Q: A tryptophan sits among basic and nonpolar side chains on a mostly helical face of a Plakobranchidae reverse transcriptase. The target sequence is: MPSVVQTVASNKAIAGTLLQQHEGTLHPCFYASRILKDRERNYAIIELEMLAIIFALDKFSKYLLMKPFLIQTDHAPLSFLKENKSKNARLTRWALAIQQHSFSVQHIKGSNNILSDTLSRMT

My starting nanobody, numbered sequentially along its chain, is: QVQLVESGGGSVQAGGSLRLSCAASGSTSDIKVMGWFRQAPGKEREGVAALDRRTGSTYYADSVKGRFTVSLDNAKNTVYLQMNSLKPEDTALYYCAARDLRYDNGLYADEYDYWGQGTQVTVSA

The predicted pose of the binder on its target:
């Protein structure tokens, strides 16, 4: 069963969690979060959503073996992860780096993302 | 909360060698990549070399490949740039930089969080 990485971003913070399926139920195993750095506060929303993905994959890298995994996010546009072409050089570089992993991307509602309360508590 | 201190700059004749050092202190446990950038007067800052601390992967600008080597002393949190076969066009202010994100090739300055003050390298013909 594939691991699930859920991510969220806001204009103040980014967060991710690693969930693994056990006996038909997903279980959160690891959390990571941080407040945005000064240089990140002016990133576009799409950059922040991608930053959250990059952050989570980096934090959980040793647990994401060479098996496929699922990324779940509230708002990331899926096209830049698939097409890897953008006028934004940062997004292009990040999309190419992420493609070294084997993954699928799924949009989920914030109510189905266990991280939504975490971001509301970060200021 | 991370401080970077460069040393080892100076003047040298073309064909010579210099070794730059960059000591990192403070909250360094989250630093994933350390790199070297340079800026000559009137030019944009450009990436020179970078090293991923976990994997040991290195990245070099095409203009320095084969001449420069980046390396790490894990015990001292110190990254080095060995510069051999120096050319006058290598003359620049050299900066050490660090970041806690690894998902690019490490030569893009806008991805770096921490910067040193720079050390001057001057290569005379």
């Amino acid at each position: 069963m594939p691991s699930v990485v859920q991510t969220v971003a806001s204009n103040k913070a980014i967060a991710g969690t690693l969930l693994q399926q056990h006996e038909g139920t997903l279980h959160p195993c690891f959390y990571a979060s941080r407040i945005l750095k000064d240089r990140e506060r002016n990133y576009a929303i799409i950059e922040l959503e991608m930053l959250a993905i990059i952050f989570a994959l980096d934090k959980f890298s040793k647990y994401l073996l060479m098996k496929p995994f699922l990324i779940q996010t509230d708002h990331a546009p899926l096209s830049f992860l698939k097409e890897n072409k953008s006028k934004n050089a940062r997004l292009t570089r990040w999309a190419l780096a992420i493609q070294q992993h084997s993954f699928s991307v799924q949009h989920i509602k914030g109510s189905n993302n266990i991280l939504s309360d975490t971001l509301s508590r970060m200021t | 909360q991370v401080q970077l201190v460069e040393s080892g700059g100076g003047s040298v004749q073309a064909g010579g060698s210099l070794r730059l050092s960059c000591a990192a202190s403070g909250s360094t446990s989250d630093i994933k990549v350390m790199g070297w950038f340079r800026q000559a007067p009137g030019k944009e800052r450009e990436g020179v070399a970078a090293l991923d601390r976990r994997t040991g992967s290195t990245y070099y600008a095409d203009s320095v490949k084969g001449r420069f080597t980046v390396s790490l002393d894990n015990a001292k949190n110190t990254v080095y740039l060995q510069m051999n076969s120096l050319k006058p066009e290598d003359t620049a202010l050299y900066y050490c930089a660090a970041r806690d994100l690894r998902y690019d090739n490490g030569l893009y300055a806008d991805e770096y969080d921490y910067w040193g003050q720079g050390t001057q390298v001057t290569v005379s013909a």

How do they meet?

A: Mostly through the binder's CDR3, whose acidic residues pair with target K37, R39, R90 and R93, while its L101 rests against target I54 and that tryptophan, W94. All structures and binding effects here, however plausible, are computed rather than measured. Each mutant is made from, and compared with, the best design so far, the template.

Q: If R54->K/R102->A/Y108->D were built, would it beat the starting design?

A: Probably not; it is predicted to fall short. No reliable pose emerges, but the mutant gives up R102's salt bridge to target D58 and Y108's ring against target R93, either of which may matter.

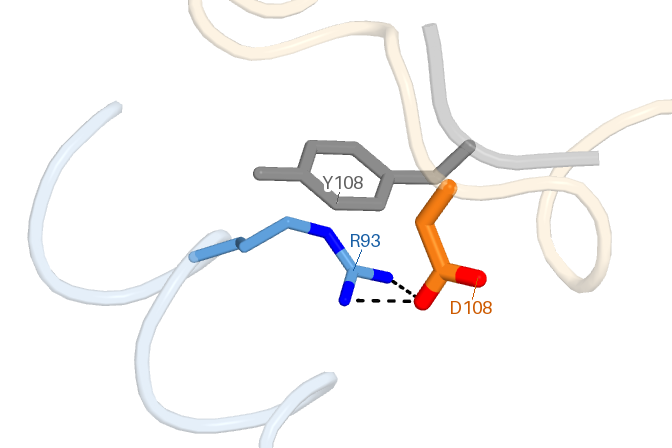
Y108->D beside target R93, with the old side chain gray, the new one orange and the target blue. The close-ups each come from a single predicted structure, whose polar contacts are dashed; a bond that most other predictions lack is treated as absent in the text.

Q: What is R102->M/Y103->L/D110->E likely to do to binding?

A: Likely enhance it, so this becomes the template. M102 loses the bridge to target D58. L103 gives up tyrosine's hydrogen bonds and packs against target I54 and W94, a surface suited to leucine. E110 keeps the bridge to target R93, while binder E111 gains links to target R39 and Y43. No single substitution can take the credit.

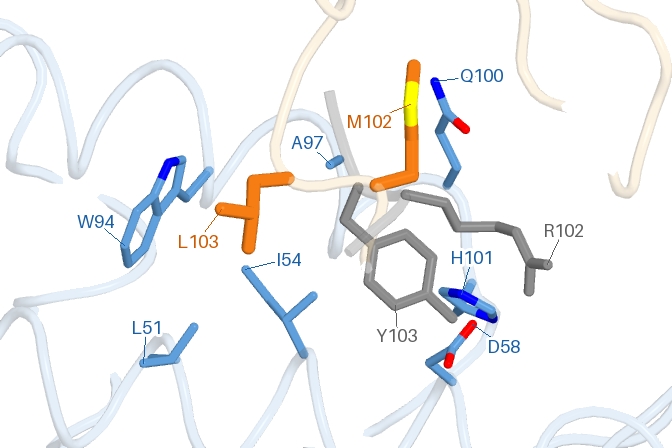
Y103->L and R102->M near target I54, D58 and W94.

Q: With K32->F/R54->E/L103->W, would the complex be more or less stable?

A: Far less stable, by prediction, with no dependable pose. The template's K32 and R54 both form salt bridges with target D58; this removes both positive charges and adds a negative one. Tryptophan may also crowd leucine's place.

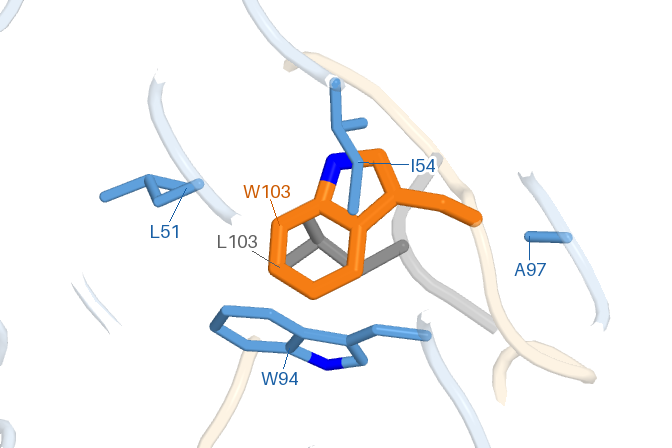
L103->W laid onto the template's pose, near target L51, I54 and W94.

Q: I'm considering ordering S29->F. Does it bind better or worse?

A: Neither; predicted binding is about the same, and the template stays. Neither side chain at this CDR1 position touches the target consistently.

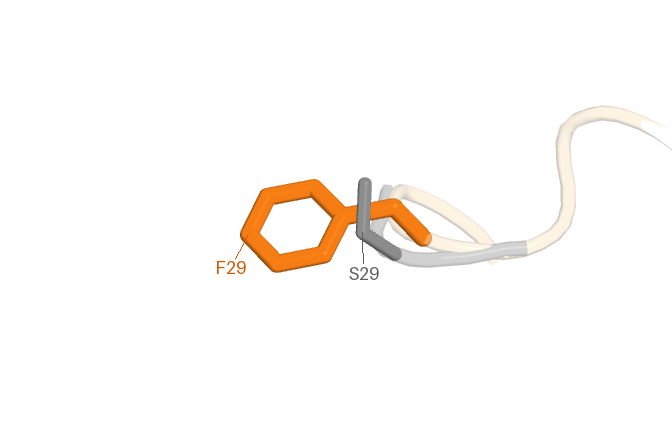
S29->F, with no target residue near enough to draw.

Q: Any binding benefit from K32->P/D100->E/D104->E?

A: None; it is a large predicted liability, and its placement is uncertain. The original residues pair with target D58, K37 and R93, respectively. Proline removes a charge and may bend CDR1, while the longer acids may fit less well.

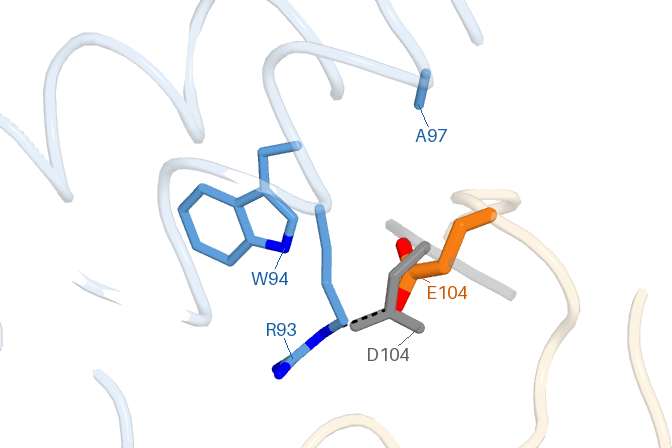
D104->E near target R93, W94 and A97.

Q: Would R54->S/L101->F/D113->G outbind the template?

A: Probably not; it should fall far short, and no convincing complex forms in the model. It removes the charges paired with target D58, K37 and R39, and puts a larger ring where L101 fits against target I54, F55 and D58.

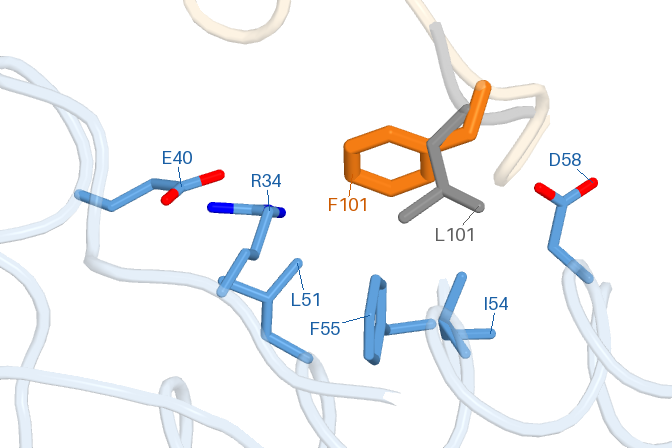
L101->F near target I54, F55 and D58.

Q: How is K32->R/D100->W/Y108->D likely to affect binding?

A: It likely diminishes it greatly, leaving the pose unresolved. Arginine keeps its position's charge, so suspicion falls on losing D100's bridge to target K37 and Y108's packing against target R93.

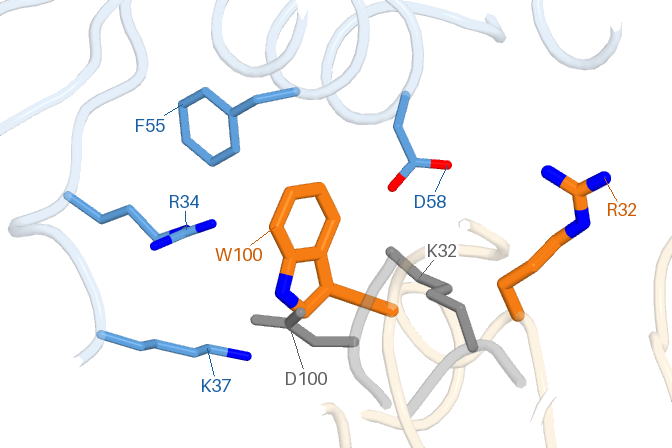
D100->W and K32->R near target R34, K37 and D58.

Q: Would L101->G/L103->I/E111->R make the complex more or less stable?

A: Much less stable in the model, with no trustworthy pose. Binder E111 pairs with target R39, R90 and R93, so an arginine there would presumably be repelled. Glycine also deletes L101's packing surface.

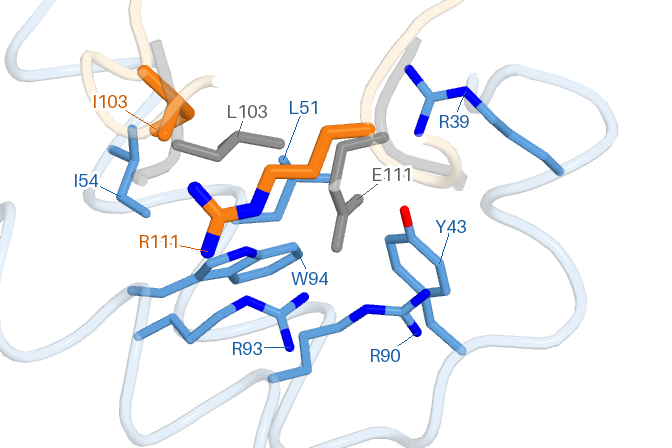
E111->R and L103->I laid onto the template's pose, near target R39, R90, R93 and W94.

Q: If I order D113->Y, should I expect better or worse binding?

A: Expect about the same, so the template keeps D113. Tyrosine trades salt bridges to target K37 and R39 for broader packing and hydrogen bonds to target E40 and Y43. Binder D100 gains a bridge to target R34, but binder E111 loses target R39 and Y43. Gains and losses appear to cancel.

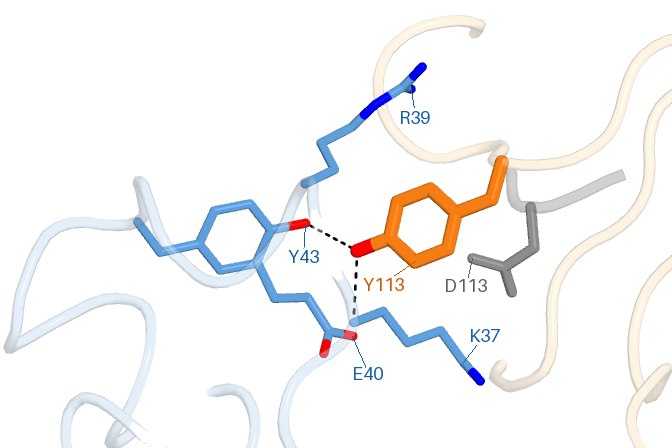
D113->Y among target K37, R39, E40 and Y43.

Q: Is anything gained from L101->I?

A: No, predicted binding drops. Leucine reaches target I54, F55 and D58, whereas isoleucine keeps only D58, and binder K32 loses its salt bridge. Branching nearer the backbone seems to fit poorly here.

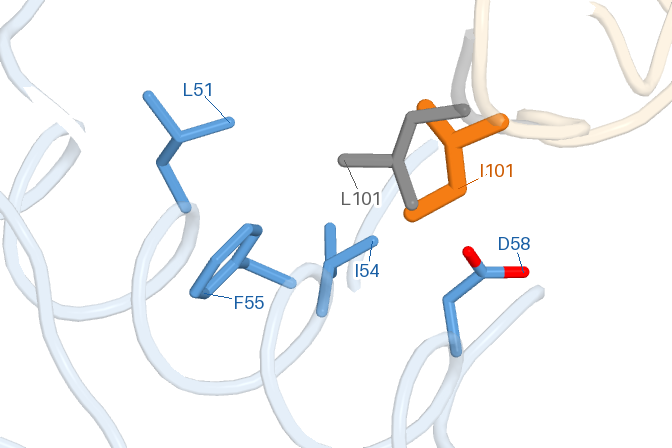
L101->I near target I54, F55 and D58.

Q: Suppose D100->Y/L103->D/Y108->G were made. Would it beat the template?

A: Probably not; it is predicted to bind far worse, without a settled pose. Aspartate would put a charge against nonpolar target I54 and W94, probably a costly move. The side chains holding target K37 and lying against R93 are replaced too.

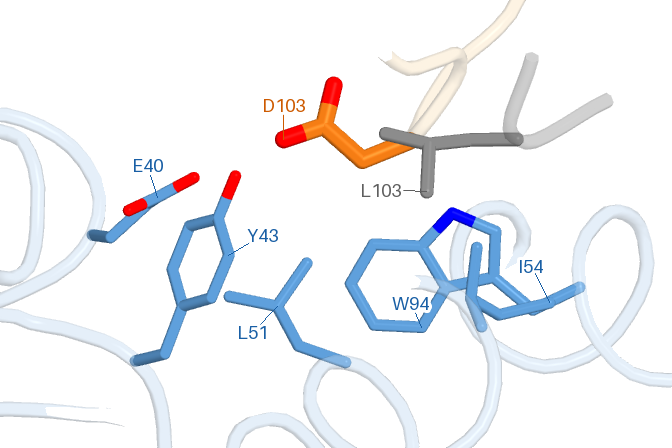
L103->D near target L51, I54 and W94.

Q: What is K32->R alone likely to do?

A: Likely enhance binding, and it joins the template. The bridge to target D58 persists, and arginine's broader charged group may suit it better. Binder R54 gains a hydrogen bond to that aspartate's backbone, D100 a bridge to target R34, and D104 packing against target R93, although L101 slips off target I54.

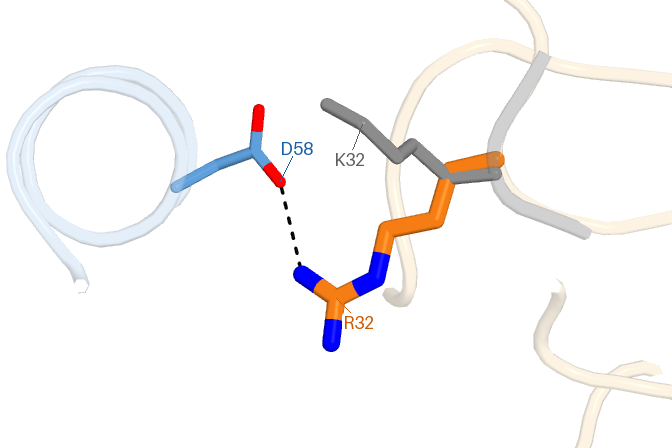
K32->R beside target D58.

Q: If D100->W/L103->H/Y108->F went in, would stability rise or fall?

A: Computed stability falls sharply, and no clear pose remains. Tryptophan cannot replace D100's bridges to target R34 and K37, and histidine may be too polar for target I54 and W94.

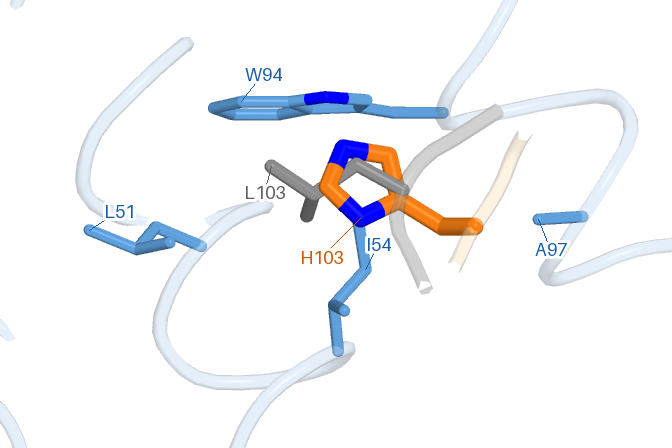
L103->H near target L51, I54 and W94.

Q: Before I order V33->A/S57->N/Y112->E, does it bind better or worse?

A: Better, by prediction, making it the template. Direct contacts explain little: binder positions 33 and 57 make no lasting ones, and 112 only grazes target R39 before and after. The effect may be indirect, as binder R99 no longer sits near the like charges of target K37 and R39, and L103 reaches target L51. Binder D100 does lose target R34.

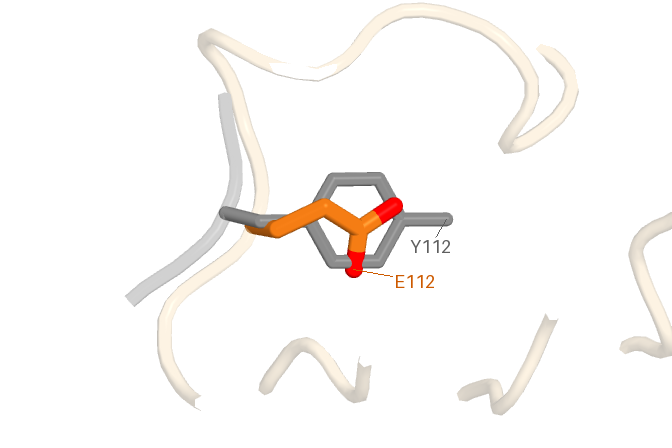
Y112->E, with no target residue within drawing distance.

Q: Does R32->H/L103->I/E111->M help binding?

A: No, it is a major predicted liability. Histidine reduces the bridge with target D58 to a hydrogen bond. Methionine packs against target R93 and W94 but forfeits E111's salt bridges, and binder D104 lets go of R93. I103 shifts from target L51 and W94 toward L57 and I98. Lost charge pairing plausibly dominates.

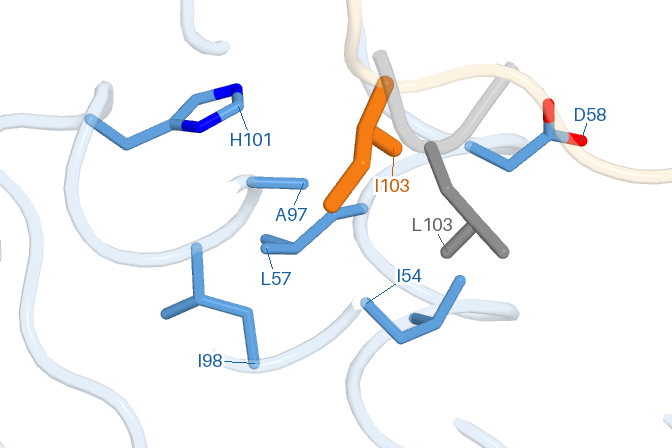
L103->I near target I54, L57 and I98, with the template laid onto the mutant's pose.

Q: Would R32->I/D100->T/Y108->N, once built, surpass the template?

A: Most likely it would fall far short; the model cannot place it reliably. Neutral residues cannot keep the salt bridges to target D58 and K37, and asparagine offers no ring to target R93.

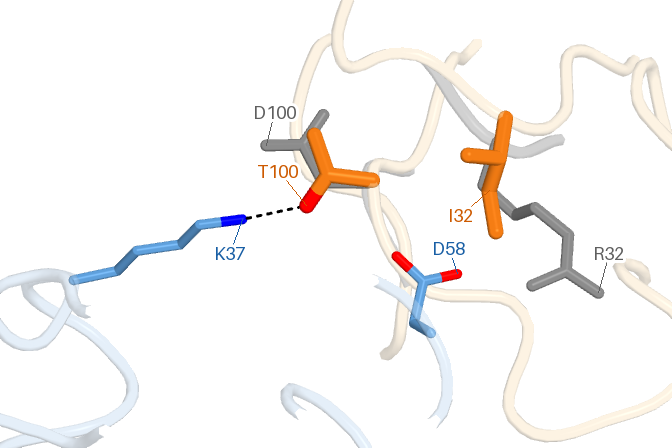
D100->T and R32->I near target K37 and D58.

Q: What would R54->K/L103->I/D104->G do to binding?

A: Likely diminish it greatly. K54 keeps a hydrogen bond to target S61 but loses D58, I103 loses target L51, and G104 gives up target R93. Binder E111 also loses its bridges to target R39 and R90, suggesting that the disruption spreads.

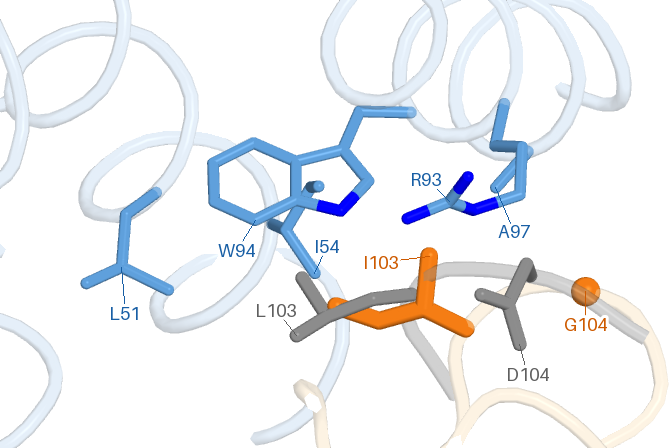
L103->I and D104->G near target L51, I54, R93 and W94.

Q: Would the complex be more or less stable with D100->N/L103->K/E111->D?

A: Far less stable, as modelled. N100 loses the bridge to target K37, and K103 brings positive charge near target R39. D111 bridges only to target R93, suggesting that aspartate lacks the reach to engage R39 and R90 as well.

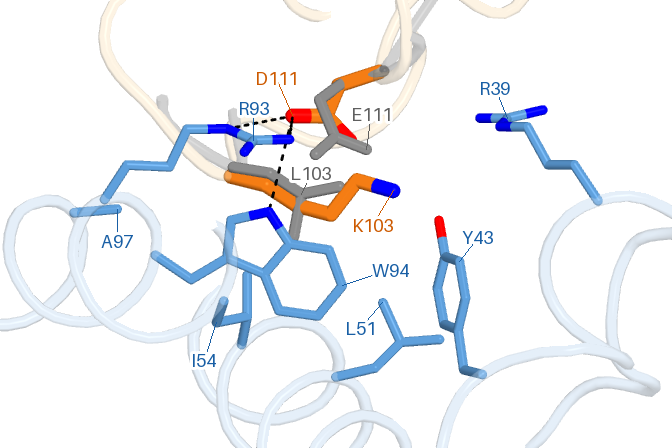
L103->K and E111->D near target R39, I54, R93 and W94.

Q: Which design comes out best overall?

A: The one carrying K32->R/V33->A/S57->N/R102->M/Y103->L/D110->E/Y112->E, which has a confidently modelled interface and is predicted to bind far better than the start: QVQLVESGGGSVQAGGSLRLSCAASGSTSDIRAMGWFRQAPGKEREGVAALDRRTGNTYYADSVKGRFTVSLDNAKNTVYLQMNSLKPEDTALYYCAARDLMLDNGLYAEEEDYWGQGTQVTVSA

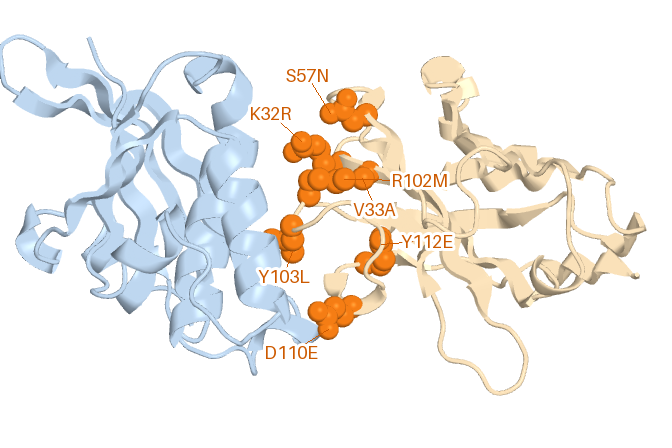
The final complex, with the target pale blue, the binder pale orange and side chains changed from the start as orange spheres.

Q: So what does this target want from a binder?

A: The predictions favor matched charges around a nonpolar patch. Binder R32 and R54 hold target D58. Among the binder's acids, D100 and D113 meet target K37, D104 and E110 meet target R93, and the long E111 spans target R39, R90 and R93 while touching W94. Leucine suits binder position 101, against target F55, and 103, against target L51, I54 and W94, while binder Y108 lies against target R93.

They disfavor isoleucine at 101 and, judging from combined substitutions, stripping or reversing the paired charges, shortening E111, or putting charge at 103. Charge is not needed everywhere, though: tyrosine is tolerated at 113, where it makes replacement contacts, and the best design has methionine at 102.